A phenylalanine juts from a strand of the target, the chromophore lyase CpcS/CpeS, and the first helix of a 68-residue minibinder gathers around it. The site is mostly β-sheet, mixing hydrophobic side chains with histidines and arginines. All structures here are models, and every effect on binding is a prediction from a computed score rather than a measurement.

Target sequence: MPQSLVSRVIPSRIQLDSSLRRWFARNLGLWRSRRLYFFADGEALRVDMMLRVEAFSEPVEGESAYRFTWWPENDFEFFERHPRFVPTGTMEAYLCGHQLRRSRGYLCGSPTKSQIRQVDEHELIFESHYQEWDILEHIRLVDQDRYRARSIYSWKDGVLELAETHHEIRVEEAGATLP

Starting binder: NKKEFLYELLLKMRKMMRKVFIELAKEDGIDLAMFEKEFDWSARNSARAIGVNEEDFQKIKEEVKAAT

Structure prediction before any mutation:
Amino acid sequence: MPQSLVSRVIPSRIQLDSSLRRWFARNLGLWRSRRLYFFADGEALRVDMMLRVEAFSEPVEGESAYRFTWWPENDFEFFERHPRFVPTGTMEAYLCGHQLRRSRGYLCGSPTKSQIRQVDEHELIFESHYQEWDILEHIRLVDQDRYRARSIYSWKDGVLELAETHHEIRVEEAGATLP
Amino acid sequence: NKKEFLYELLLKMRKMMRKVFIELAKEDGIDLAMFEKEFDWSARNSARAIGVNEEDFQKIKEEVKAAT
């Protein structure tokens, strides 16, 4: 490991874990998700989804666990055109240091891992590399966590095959207590 | 060519995103300029990620503003 820059770049493991756990906690709740998909052939499609993010009990010490559940609000025939995408589903995600272990990947049903880089207190970058895919995702929390902005870029064998933007609005749920 | 393709892709993405932002601002009663300000930095990073240089990114930004 090069000595000259390491101390400026890498916070302590405990310090980094705490910051990431705080960030993930800010995502909890119900969201309306407005998604745009841009395919390599020039096709551009919209799909409106619901997304729920929950924390759940983690049996493994040192990990934080989250469940992401999605279902359609208005699919605009998206799933008929692209049946590889799952219209309703769930993904378990385990935060371990600066790695997120996912029960399923972005474009596959198999478990994957993402490396996390924190840009600032509001924005994370997720990098995933598996099979022929390299995937980069930016997620930024906006306006006191009222909005989530996501951009996802998927390269297949070095060629950009798919770009996505997801804009997600927090939904107030009945009986919720204000902070 | 590749440069032209990525330029047109980012331009299309930004145009469609702005339409979504206008819709969301209307539905939620928020300032469109606030959305654009908060996402400018993230949008710049996205341009870098797909290989659109700073000059083209700024040109795309102005084109999107003029078109919407």
């Amino acid at each position: 490991m090069p000595q000259s820059l390491v101390s400026r770049v890498i916070p302590s493991r405990i310090q980094l874990d705490s910051s990431l756990r705080r960030w993930f906690a800010r995502n909890l709740g119900l969201w309306r998700s407005r998604r745009l998909y841009f395919f390599a052939d020039g096709e551009a499609l919209r799909v409106d989804m619901m997304l729920r993010v929950e924390a759940f009990s983690e049996p493994v010490e040192g990990e934080s666990a989250y469940r992401f559940t999605w279902w359609p609000e208005n699919d605009f025939e998206f799933f008929e055109r692209h049946p590889r995408f799952v219209p309703t589903g769930t993904m378990e995600a385990y935060l371990c240091g600066h790695q997120l272990r996912r029960s399923r990947g972005y474009l596959c049903g198999s478990p994957t891992k993402s490396q996390i880089r924190q840009v600032d207190e509001h924005e994370l970058i997720f990098e995933s590399h598996y099979q022929e895919w390299d995937i980069l995702e930016h997620i930024r929390l906006v306006d006191q966590d009222r909005y989530r902005a996501r951009s996802i870029y998927s390269w297949k064998d070095g060629v950009l095959e798919l770009a996505e933007t997801h804009h997600e609005i927090r939904v107030e749920e009945a009986g919720a207590t204000l902070p | 060519n590749k440069k032209e393709f990525l330029y047109e892709l980012l331009l299309k993405m930004r145009k469609m995103m702005r339409k979504v932002f206008i819709e969301l601002a209307k539905e939620d009663g928020i300032d469109l300029a606030m959305f654009e300000k908060e996402f400018d930095w993230s949008a710049r990073n996205s341009a870098r990620a797909i290989g659109v240089n700073e000059e083209d990114f700024q040109k795309i930004k102005e084109e999107v503003k003029a078109a919407t």

That phenylalanine is target F38. Binder helix 1 runs from there past target L36 and H167 toward R32, while helix 2 covers target V142, Y147 and Y153. Each variant makes two changes in the binder and is compared with the parent, meaning the best design so far.

## Variant 1: F21H and D28M

With F21H and D28M, both in helix 1, the score is essentially level with the parent's. H21 keeps the phenylalanine's contact with target H167 and adds a hydrogen bond to it. M28 gives up a salt bridge to target R32 and lies against Y147 and I169 instead, while binder I30 leaves target Y147. Gains and losses may cancel, and the parent stays.

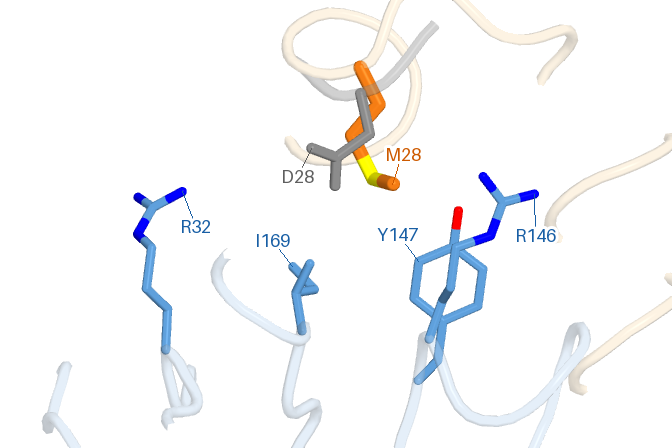
D28M beside target R32, Y147 and I169, with the old side chain gray, the new one orange and target residues blue. In every panel, a dashed line is a polar contact in that particular model; a bond that most other predictions lack is treated as absent in the text.

## Variant 2: F5Y and L24W

The helix 1 pair F5Y and L24W is disfavored by the calculation. Either ring at position 5 only grazes target A40. At 24, leucine rests on target I169, whereas tryptophan reaches R34 and H167. Binder E27 gains a salt bridge to target R34, but this apparently cannot make up for losing the compact aliphatic fit.

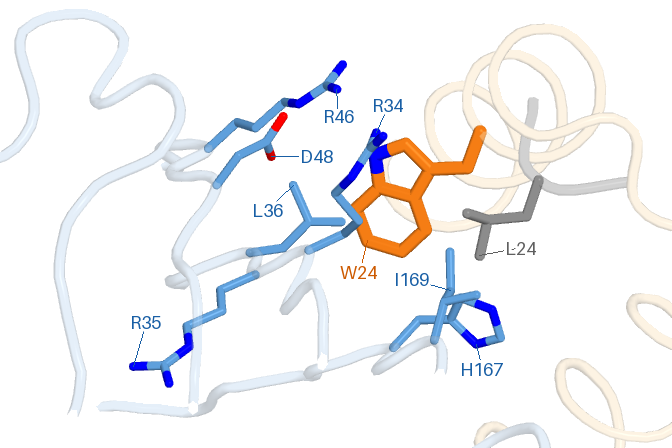
L24W among target R34, H167 and I169.

## Variant 3: L24Y and I50M

Combining L24Y with I50M gives a design that is inferior by the score. Y24 also abandons target I169, turning to R34 and R46. In helix 2, M50 keeps target L160 but loses Y153. Both aromatics at 24 leave the same partner, which suggests that leucine suits the spot better, though neither is tested alone.

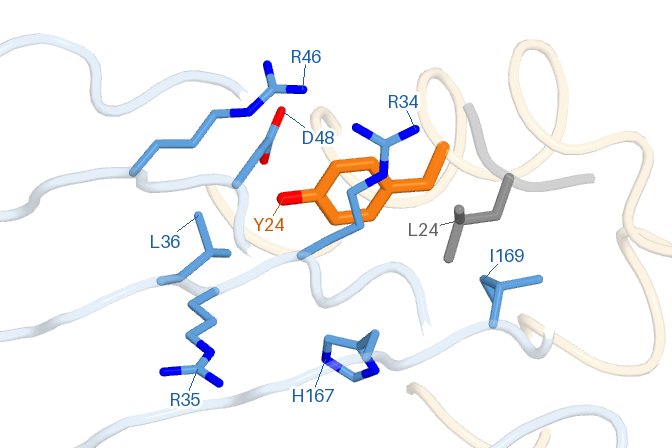
L24Y with target R34, R46 and I169.

## Variant 4: K26E and S42H

K26E with S42H is favored by the calculation, and this variant becomes the parent. Position 26 in helix 1 has no lasting target contact before or after. S42 in helix 2 has none either, but histidine reaches target H138, R140, A149 and R150 and hydrogen-bonds to S151. A polar ring filling unused space is the likelier source of the gain, although the charge reversal at 26 may contribute.

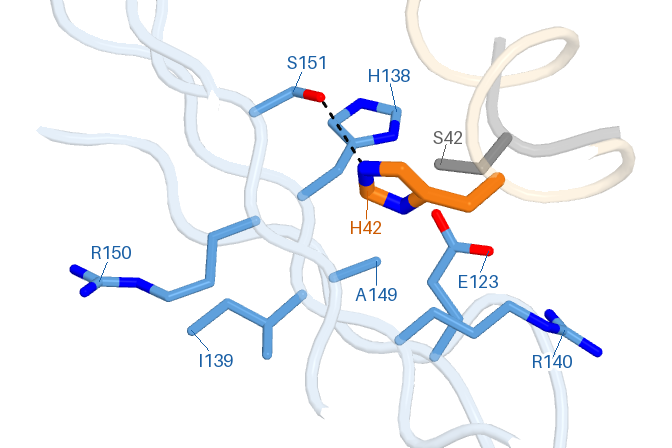
S42H facing target H138, R140, A149, R150 and S151.

## Variant 5: F21Y and E23Q

F21Y plus E23Q is strongly disfavored by the calculation. In helix 1, F21 leans on target H167, but Y21 finds no stable partner. Q23 reduces a salt bridge with target R46 to a neutral hydrogen bond, and the bridge from binder E27 to target R32 also goes. These conservative-looking changes probably cost both packing and charge pairing.

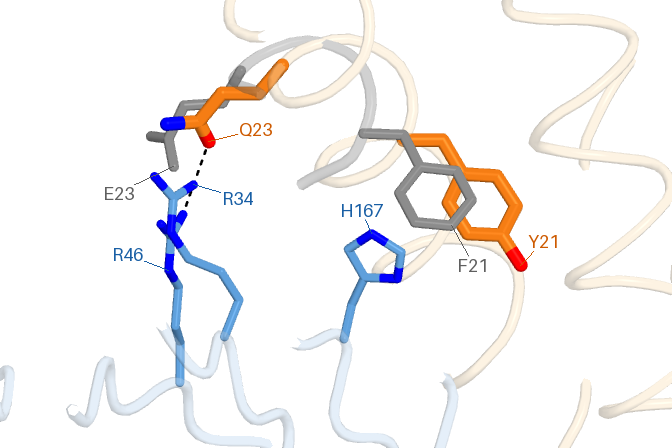
F21Y and E23Q near target R34, R46 and H167.

## Variant 6: V20I and F21A

By the score, V20I with F21A is inferior to the parent. The larger residue at 20 moves from target R34 and L36 to H167, which alanine at 21 no longer touches. Removing the ring plausibly leaves a gap under helix 1, but the pair says little about isoleucine by itself.

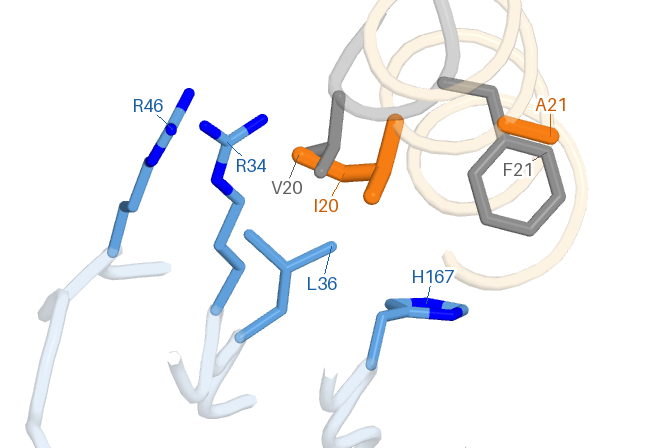
V20I and F21A with target R34, L36 and H167.

## Variant 7: M13F and I30W

The calculation heavily disfavors M13F together with I30W. In helix 1, F13 keeps target F38 but exchanges Y153 and A163 for T165. In the loop, W30 adds target I169 to the existing Y147 contact. The binder shifts, separating its M17 from target H167 and its L24 from target I169, so the extra bulk may be displacing useful packing.

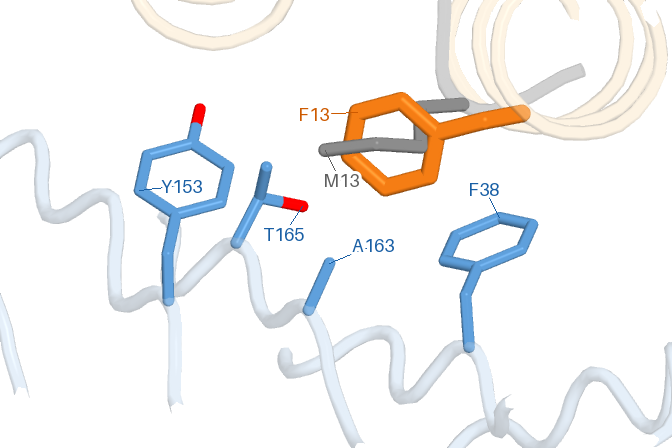
M13F amid target F38, Y153, A163 and T165.

## Variant 8: D28Q and H42F

D28Q and H42F come out inferior by the score. Q28 settles on target I169, which the aspartate only brushes. F42 still covers target A149 and R150 and reaches H167, but it leaves H138 and R140 and cannot hydrogen-bond to S151 through its ring. This hints that histidine's polarity matters as well as its size.

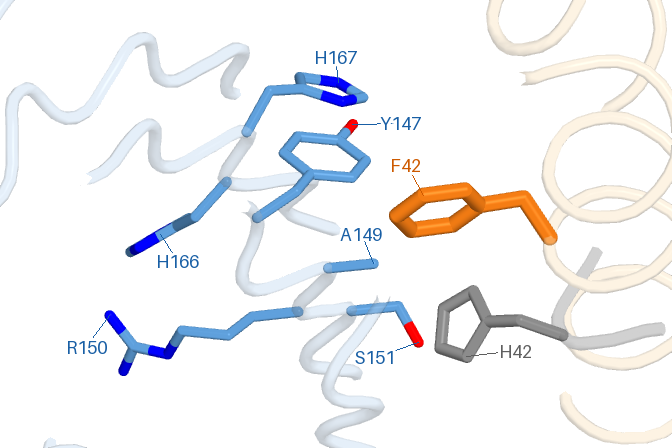
H42F near target A149, R150, S151 and H167, with the old binder laid onto the new pose.

## Variant 9: E8K and K37E

The charge reversals E8K in helix 1 and K37E in helix 2 are far inferior by the score. Neither position holds a target contact in either design, so direct contacts do not explain the result. Elsewhere, binder M17 loses target H167 and binder F39 loses target V142 and Y147, which may reflect an indirect effect on how the helices sit.

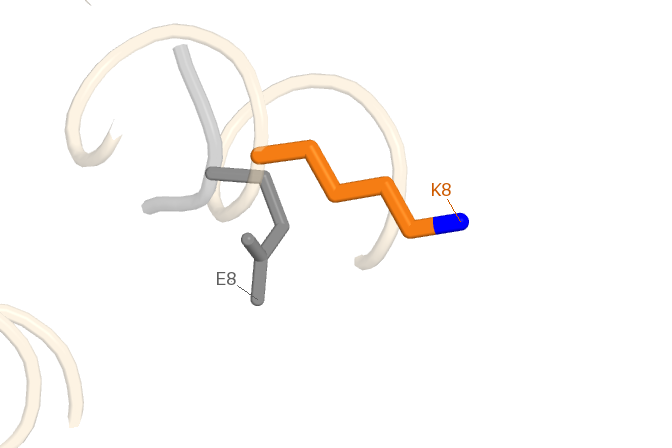
E8K, with no target residue close enough to be drawn.

## Variant 10: E38N and S46E

Making E38N and S46E in helix 2 is sharply disfavored by the calculation. N38 stays on target V142 and removes a negative charge near target D143, which looks helpful on paper. However, E46 merely presses against target S151 and Y153, where serine hydrogen-bonds to both, and binder I50 loses target W155. A larger, charged group in this snug polar spot is the likelier problem.

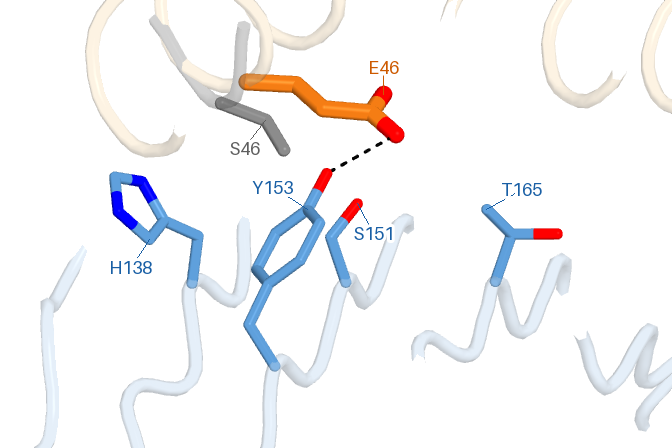
S46E next to target H138, S151, Y153 and T165.

## Variant 11: K12M and H42S

K12M paired with the reversion H42S is disfavored by the calculation. In helix 1, M12 touches target F38 and A44 but lacks lysine's hydrogen bond to the target G42 backbone. S42 scarcely reaches target S151, and binder F39 comes away from target V142, Y147 and A149. This fits a useful role for H42, though the lost lysine could share the blame.

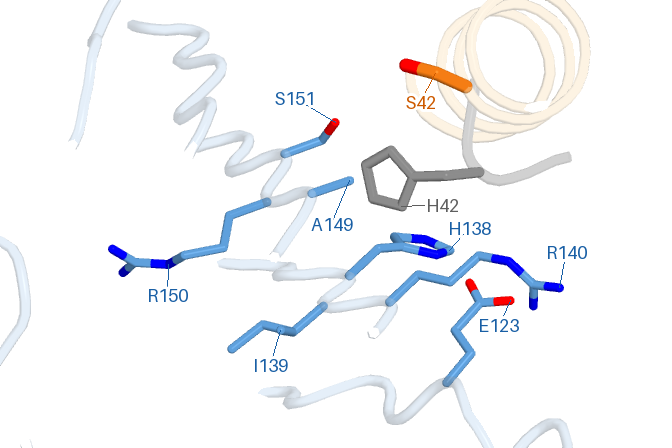
H42S opposite target H138, R140, A149 and S151.

## Variant 12: K12Y and M13E

The variant carrying K12Y and M13E is much inferior by the score. Y12, like methionine, lies on target F38 and A44 without the bond to G42. E13 loses target Y153 and A163 and sits against F38 and T165. Partly burying a carboxylate beside a phenyl ring, with no positive partner, is probably costly.

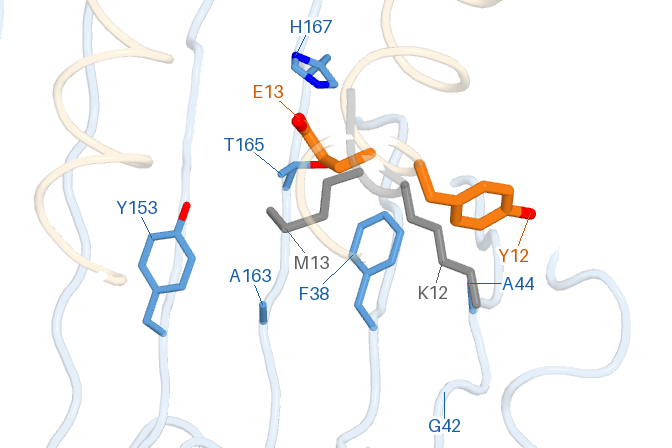
K12Y and M13E around target F38, G42, A44 and T165.

## Variant 13: M17F and I30H

M17F and I30H are disfavored by a wide margin in the calculation. In helix 1, F17 meets target H167 just as methionine does, while H30 in the loop replaces nonpolar contact with target Y147 by a hydrogen bond. Binder F39 loses target H167, and binder H42 loses target R140. The rigid ring may crowd its neighbors, or the loop may need a hydrophobic residue.

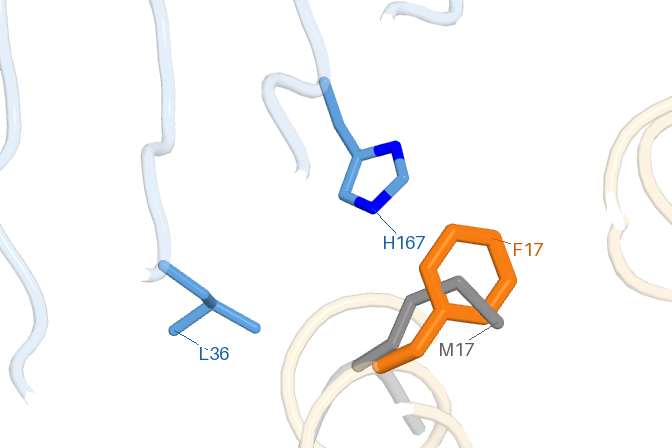
M17F beside target L36 and H167.

## Variant 14: V20I and W41Y

V20I, this time with W41Y, is superior by the score, and both changes pass into the new parent. I20 keeps target R34 and L36 and extends to R46. In helix 2, Y41 rests on target R140 as tryptophan does. The extra carbon at 20 plausibly improves the fit, here with binder F21 still in place.

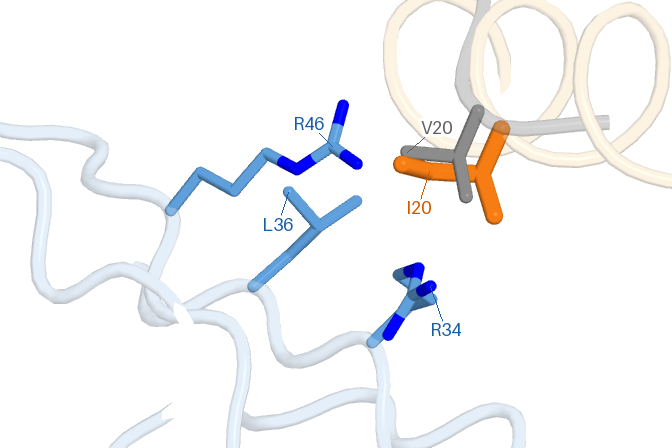
V20I against target R34, L36 and R46.

## Variant 15: I22E and Y41W

The calculation favors I22E with the reversion Y41W, making this the parent. Position 22 in helix 1 stays clear of the target, and glutamate should suit an exposed spot better than isoleucine. The binder repositions, and W41 now spreads over target E123, H138, R140, A149 and R150, hydrogen-bonding to E123. Earlier parents have tryptophan here without so broad a fit, so it probably depends on the new pose, perhaps helped by binder I20 and E22.

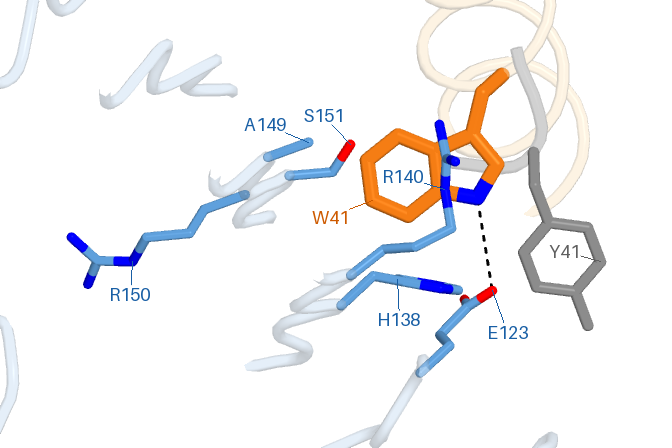
Y41W with target E123, H138, R140, A149 and R150, the old binder overlaid on the new pose.

## Variant 16: M13R and K19W

M13R and K19W in helix 1 are neither favored nor disfavored overall, and the parent is kept. R13 touches target F38 and T165 as methionine now does, presumably through its long aliphatic stem. W19 reaches target R46 and F76, where lysine has no regular partner, but binder K12 loses target F38. Added contact need not improve predicted binding.

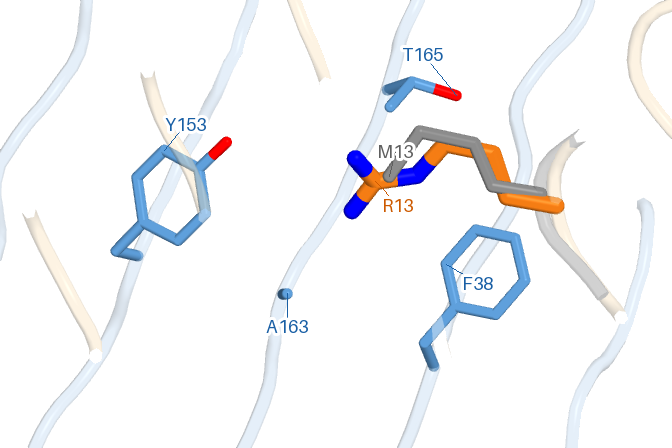
M13R near target F38, Y153, A163 and T165.

## The resulting design

The best design is variant 15, which carries V20I, I22E, K26E and S42H. It is far superior to the start by the score, and its interface is predicted with confidence.

Final binder: NKKEFLYELLLKMRKMMRKIFEELAEEDGIDLAMFEKEFDWHARNSARAIGVNEEDFQKIKEEVKAAT

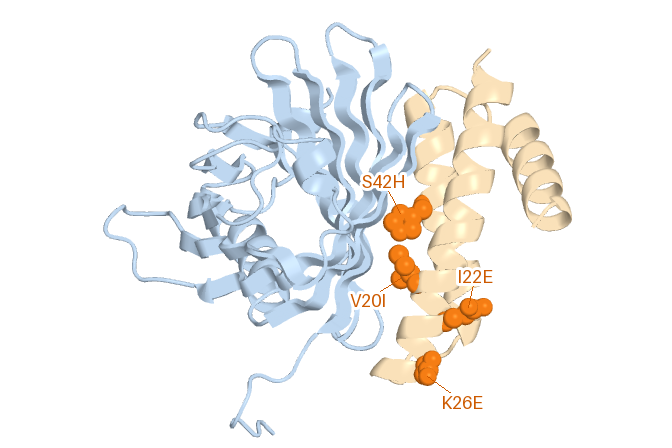
The whole final complex, with the target pale blue, the binder pale orange and side chains that differ from the start as orange spheres.

## What this target wants

Along helix 1, the predictions favor a mostly aliphatic face. Binder L9 and M13 meet target F38, binder M16 and I20 cover target L36, and binder M17 rests on target H167. Binder F21, L24 and the loop's I30 cover the target's Y147 and I169 patch. Polar anchors flank this face, with binder K12 bonding to the target G42 backbone and the acidic binder residues E23, E27 and D28 pairing with the target's cluster of R32, R34 and R46.

On helix 2, they favor rings that can hydrogen-bond, namely binder W41 to target E123 and binder H42 to target S151, followed by a small polar residue at binder 46 against target Y153.

Because the changes come in pairs, the warnings are inferences. The predictions lean against aromatics at binder 13, 17, 24 and 30, glutamate at 13 or 46, alanine or tyrosine at 21, and replacing K12, E23 or H42. Even charge reversals away from the interface can be strongly disfavored, so outward-facing positions deserve checking too.